Scientist: The target is a DUF4189 domain-containing protein from Mesorhizobium, with this sequence: MAGSQGDKRFPPTLPDSPKDPCTKAWKAYVAAGGHSAYAITPYSRVRDIFVICGSSLNAKTQAAAEEKAMASCVRTRDSYKGKINIGGVCEIAASK

The starting design is a 64-residue minibinder: SDYIEVSEEEYKELKKLAKKIIRIARENPDTLDLSQIFFIVKYNGGGKEIYLTQEDIIKELEAE

How does it sit on the target?

Colleague: The structures and binding effects here all come from evaluating modelled interfaces, and none is measured. Binder residues 36 to 40 run alongside a target strand, with Q36, F38 and I40 making backbone hydrogen bonds to the target's C53, V51 and I49, respectively. The binder's first helix and the following loop rest against target I49, F50, Y80, K83 and I84, while its N-terminus lies by target T13, P15 and Y43.

Scientist: True or false: relative to the starting design, the binder mutation Q36R would favor binding.

Colleague: False; it is predicted to disfavor binding. Besides its backbone pairing, this loop glutamine hydrogen-bonds to the backbone of target C53 and S72 and to the side chains of S72 and T76. The arginine candidate has no reliable pose, but a longer, charged side chain probably fits that polar site poorly.

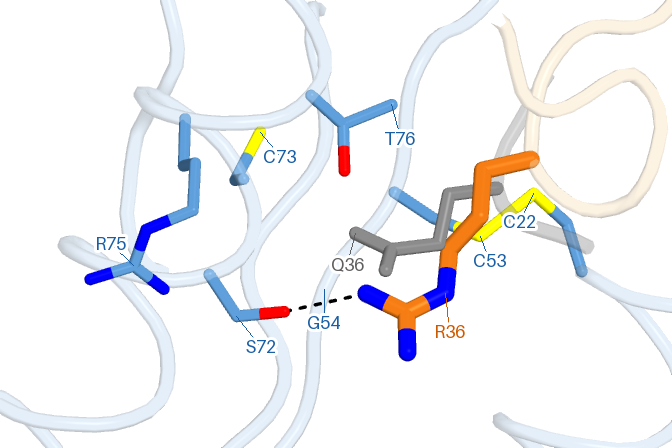
Q36R is shown near target C53, S72 and T76, with the old side chain gray, the new one orange and target residues blue. Only one of the repeated predictions is pictured each time, with dashes for its possible hydrogen bonds; a bond that most other predictions lack is treated as absent in the text.

Scientist: What does Q36T do to binding?

Colleague: It greatly weakens predicted binding, and the binder's placement becomes uncertain. Threonine is polar, but it is short and branched, so it likely cannot span the distance to target C53, S72 and T76 as glutamine does.

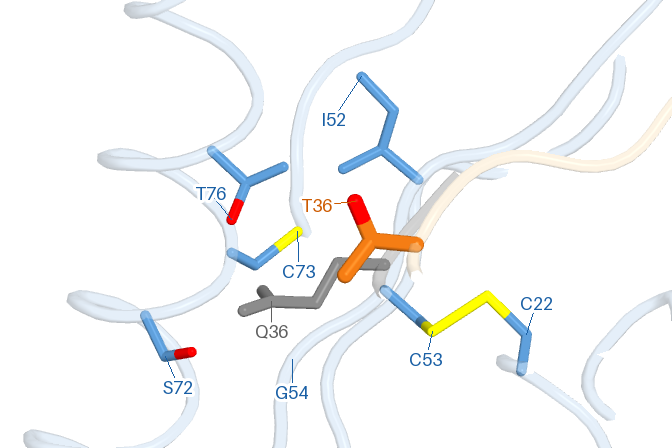
Q36T is shown with target C53, G54, S72 and T76.

Scientist: How does F38M change affinity for the target?

Colleague: It probably raises it, according to the prediction. In the binder's strand, phenylalanine lies against target L14, P15, C22, I40 and V51. Methionine keeps L14, C22 and V51, including the backbone pairing, and exchanges the other contacts for target D20. A flexible hydrophobic chain may settle into this spot more easily than a rigid ring. This candidate becomes the running best.

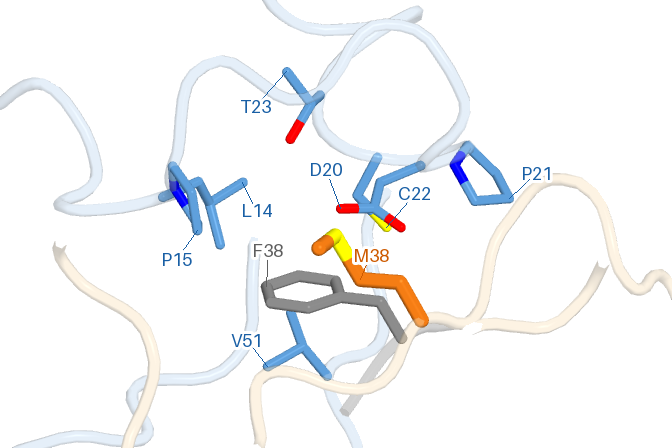
F38M is shown among target L14, P15, D20, C22 and V51.

Scientist: Is the A25F variant predicted to strengthen or weaken binding?

Colleague: It is predicted to weaken it sharply. Alanine, in the binder's first helix, only grazes target Y80. With phenylalanine there is no dependable pose to inspect, though a large ring could crowd that tyrosine or disturb the binder's own packing.

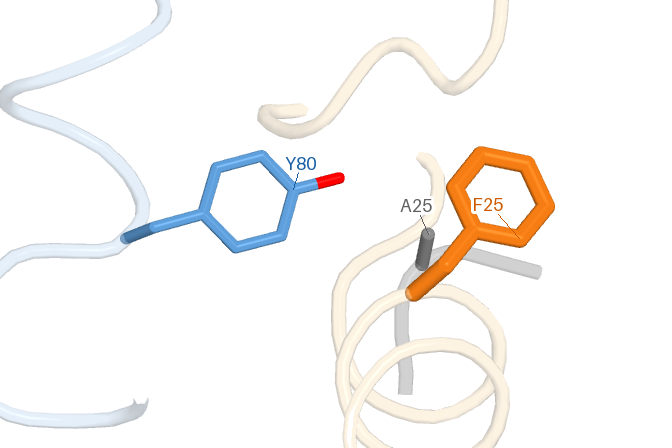
A25F is shown beside target Y80.

Scientist: Does L34P strengthen or weaken the complex?

Colleague: It weakens the modelled complex. Both leucine and proline at this loop position make only marginal contact with target P21 and Y80. Elsewhere, binder L17 shifts from target F50 to I49, binder I21 trades target Y80 for F50, and binder I4 gains target Y43. Proline restricts the backbone and may alter how the neighboring helix sits, but the local contacts don't explain the loss.

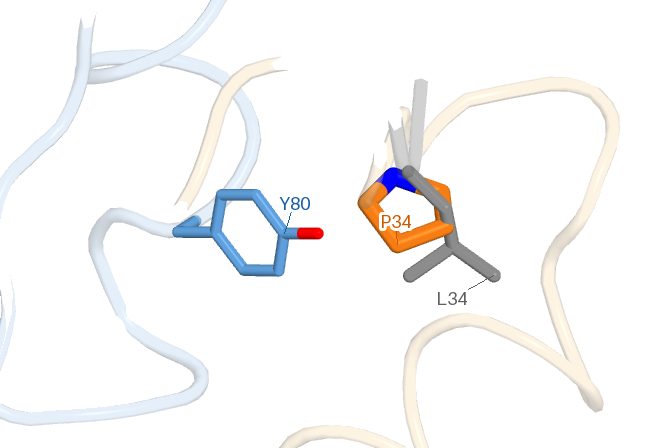
L34P is shown near target Y80.

Scientist: Does the L32I variant retain less affinity than the running best?

Colleague: No, it is predicted to hold more. Leucine in this binder loop touches target S79, Y80 and K83, and isoleucine keeps the first two. Binder K20 gains a hydrogen bond to the backbone of target K83, binder I4 reaches target R45, and binder L17 moves from target F50 to I49. Binder D33 loses its backbone hydrogen bond to target Y80, and binder Q36 its packing against target T76. Branching closer to the backbone may reseat the loop and helix favorably, though no single contact accounts for the gain. L32I is carried forward with F38M.

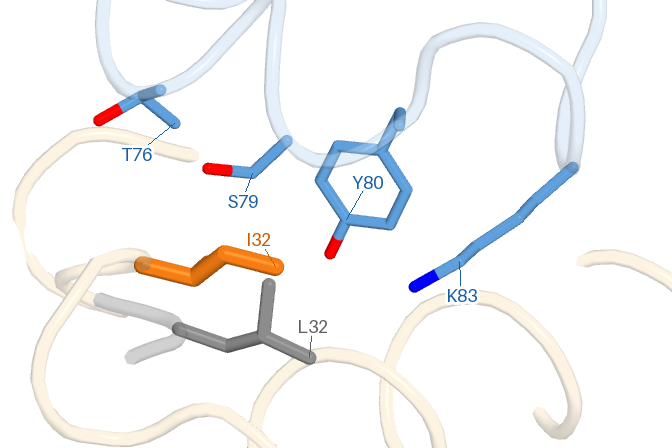
L32I is shown with target T76, S79, Y80 and K83.

Scientist: True or false: relative to the running best, D2N would favor binding.

Colleague: False; predicted binding is essentially unaffected. Near the binder's N-terminus, aspartate now touches target T13, L14 and P15, and its backbone hydrogen-bonds to target Y43. Asparagine keeps T13 and that bond, which suggests the charge and the other contacts matter little. The running best keeps aspartate.

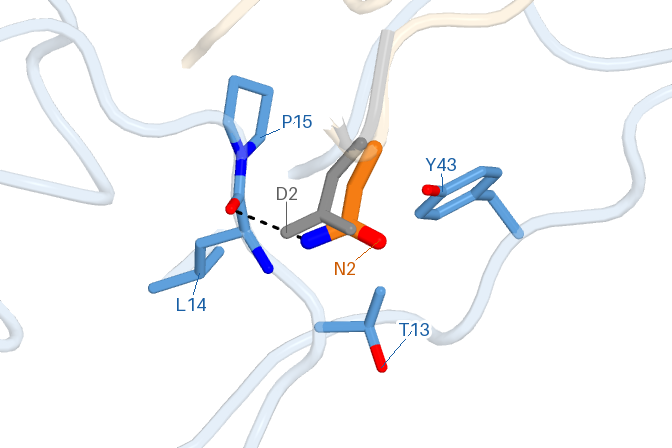
D2N is shown near target T13, L14, P15 and Y43.

Scientist: What does K20R do to binding?

Colleague: Nothing notable; computed binding holds steady. From the binder's first helix, either residue hydrogen-bonds to the backbone of target K83 and leans on I84, although binder I21 loses contact with target I49 in the variant. Both side chains are long, positive hydrogen-bond donors and seem to do the same job. Lysine stays.

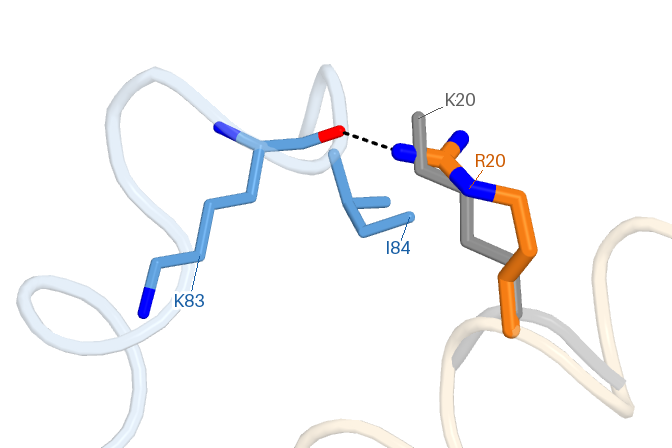
K20R is shown beside target K83 and I84.

Scientist: How does M38Y change affinity?

Colleague: It is expected to lower it. In the running best, methionine nestles among target P15, D20, P21, C22 and V51. Tyrosine keeps all but P21 and also reaches target T13 and L14, hydrogen-bonding to their backbones. However, the hydrogen bonds from binder Y3 to target D20 and from binder T31 to target S79 disappear. Since phenylalanine also trails methionine, an aromatic ring here may cost more in overall fit than its contacts repay.

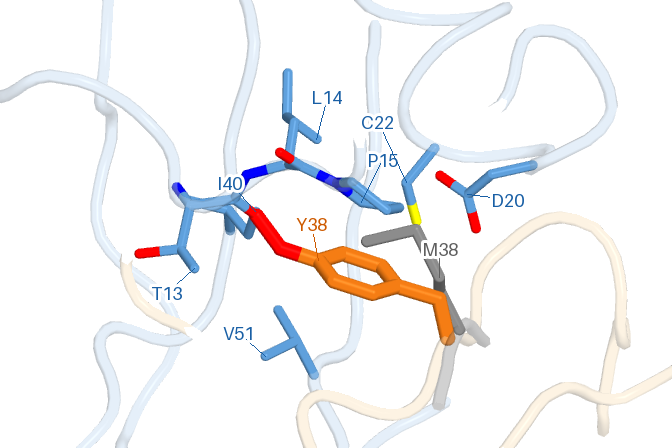
M38Y is shown among target T13, L14, P15, D20, C22 and V51.

Scientist: Is the I24V variant predicted to strengthen or weaken binding?

Colleague: Neither; predicted binding stays about the same. Isoleucine in the binder's first helix meets target Y80, K83 and I84. The smaller valine loses I84, while binder I40 picks up target P15. The position apparently tolerates a little less hydrophobic bulk, but the mutation is not kept.

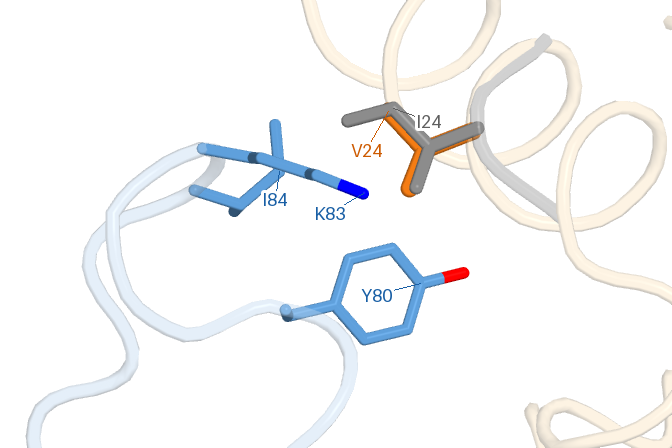
I24V is shown with target Y80, K83 and I84.

Scientist: Does I37Q strengthen or weaken the complex?

Colleague: It strengthens the modelled complex. Isoleucine in the binder's strand rests on target F50 and Y80. Glutamine keeps both, adds target I52 and forms a hydrogen bond to Y80. Its methylene groups can cover hydrophobic surface while its amide engages the tyrosine hydroxyl. That plausibly outweighs the losses: binder I21 gives up target I49 and a backbone hydrogen bond to target Y80, and binder I24 gives up target I84. The running best is now L32I/I37Q/F38M.

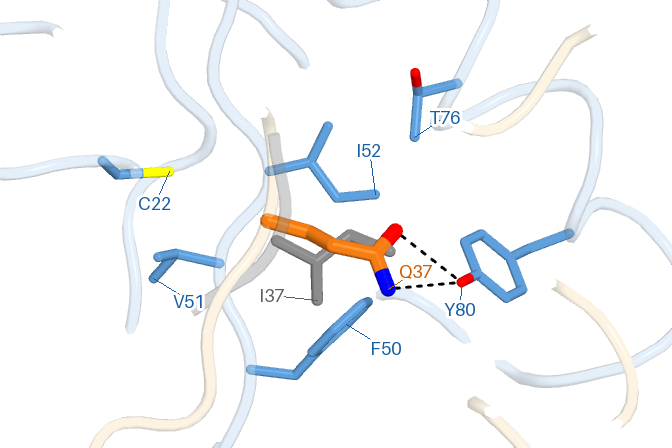
I37Q is shown near target F50, I52 and Y80.

Scientist: Does the I4E variant retain less affinity than the running best?

Colleague: No, its predicted affinity is about the same. Isoleucine in the binder's N-terminal loop lies against target Y43 and R45, whereas glutamate only brushes target R47 and forms no salt bridge. That packing seems to contribute little, and the running best is unchanged.

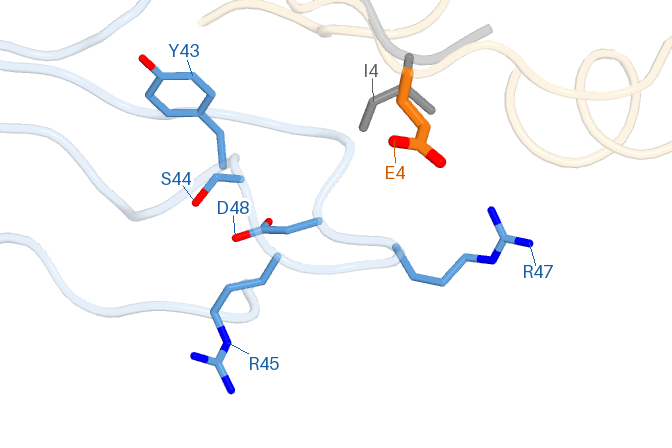
I4E is shown with target Y43, R45 and R47.

Scientist: True or false: relative to the running best, Q36D would favor binding.

Colleague: False; it is predicted to disfavor binding strongly. Glutamine still links target C53, S72 and T76, and the aspartate candidate cannot be placed with confidence. Aspartate is shorter and charged, and it lacks the amide's hydrogen-bond donor, so it probably cannot sustain that network.

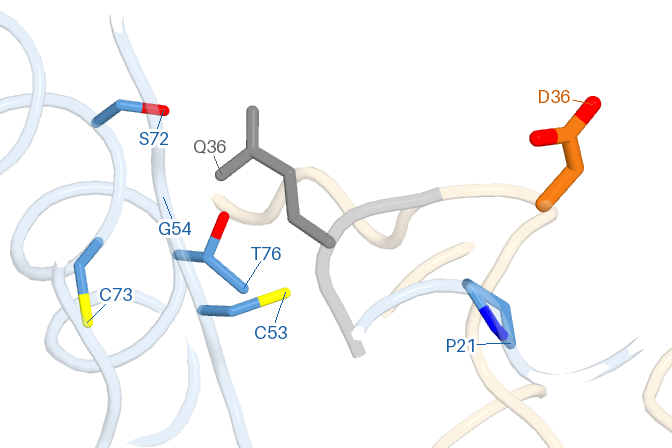
Q36D is laid onto the earlier design's pose, near target C53, S72 and T76.

Scientist: What does Q36L do to binding?

Colleague: It weakens computed binding severely, leaving no trustworthy pose. Leucine is roughly glutamine's size, but its side chain offers no hydrogen bonds to target C53, S72 or T76. Together with arginine, threonine and aspartate, it suggests that this site depends on both the reach and the neutral amide of glutamine.

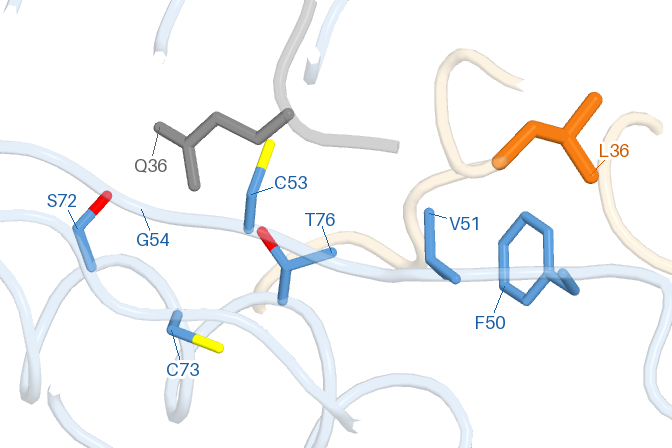
Q36L is laid onto the earlier design's pose, with target C53, G54, S72 and T76.

Scientist: How does I40K change affinity?

Colleague: It is expected to lower it by a wide margin. Just past the binder's strand, isoleucine sits among target P15, Y43, I49 and V51 and pairs with the backbone of I49. The lysine candidate's pose is unresolved, but placing a charge in this largely hydrophobic patch is likely costly.

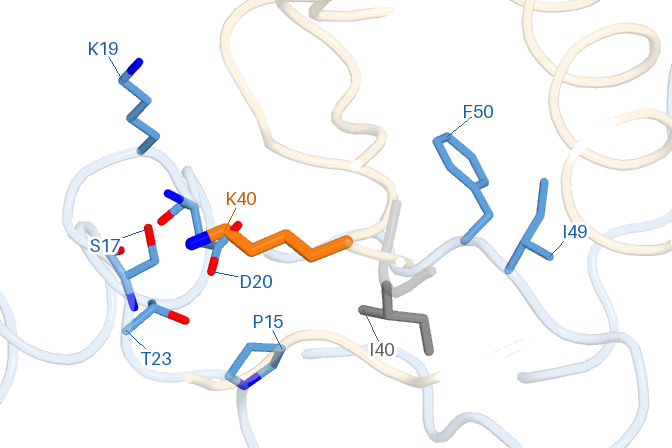
I40K is laid onto the earlier design's pose, near target P15, K19, D20 and I49.

Scientist: Is the L52E variant predicted to strengthen or weaken binding?

Colleague: It is predicted to weaken it greatly. This binder loop leucine hardly reaches target I49, and the glutamate candidate has no reliable placement, so the contacts don't explain the drop. Leucine may support the binder's own fold in a way a charged residue cannot.

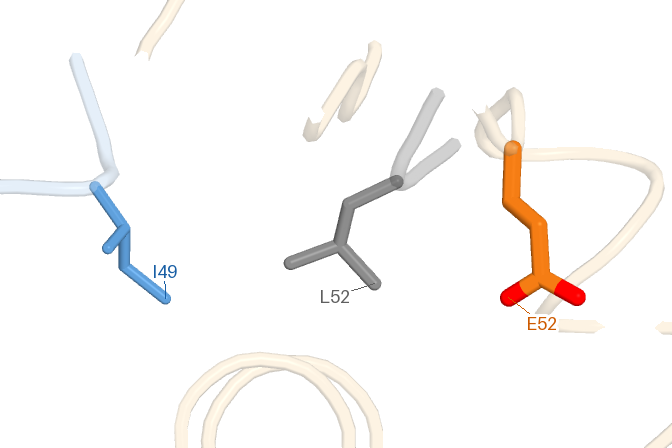
L52E is laid onto the earlier design's pose, beside target I49.

Scientist: Which candidate is best overall?

Colleague: It is L32I/I37Q/F38M, which has a confidently modelled interface and is predicted to bind far better than the start. Its sequence is: SDYIEVSEEEYKELKKLAKKIIRIARENPDTIDLSQQMFIVKYNGGGKEIYLTQEDIIKELEAE

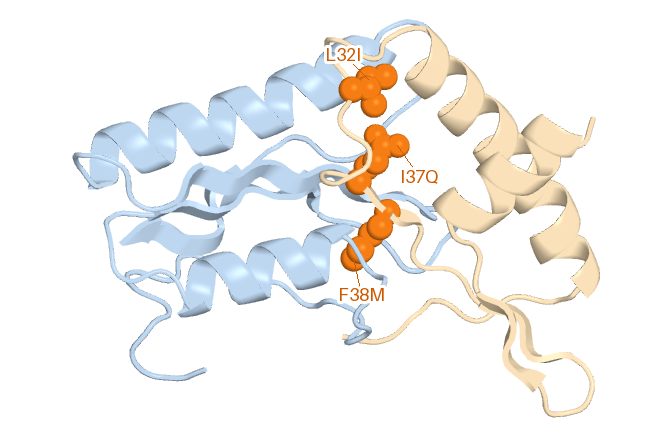
The whole final complex is shown with the target pale blue, the binder pale orange and the L32I/I37Q/F38M side chains as orange spheres.

Scientist: What does this target want from a binder?

Colleague: The predictions favor a segment that pairs with the backbone of target I49, V51 and C53 and carries well-matched side chains. At binder position 36 that means glutamine, for the polar site at target C53, S72 and T76. At 37, glutamine covers target F50 and I52 while hydrogen-bonding to Y80. Flexible methionine suits binder position 38, and hydrophobic isoleucine suits 40. Alongside, they favor isoleucine at binder position 32, against target S79 and Y80, with the first helix covering the surface around target F50, Y80 and I84.

Binder positions 2, 4, 20 and 24 tolerate the mutations tried, with no predicted gain. The predictions argue against replacing binder Q36, and against an aromatic ring at 25 or 38, proline at 34, lysine at 40 or glutamate at 52. Binder positions 25, 34 and 52 scarcely touch the target, so sparse contact alone does not make a residue safe to change.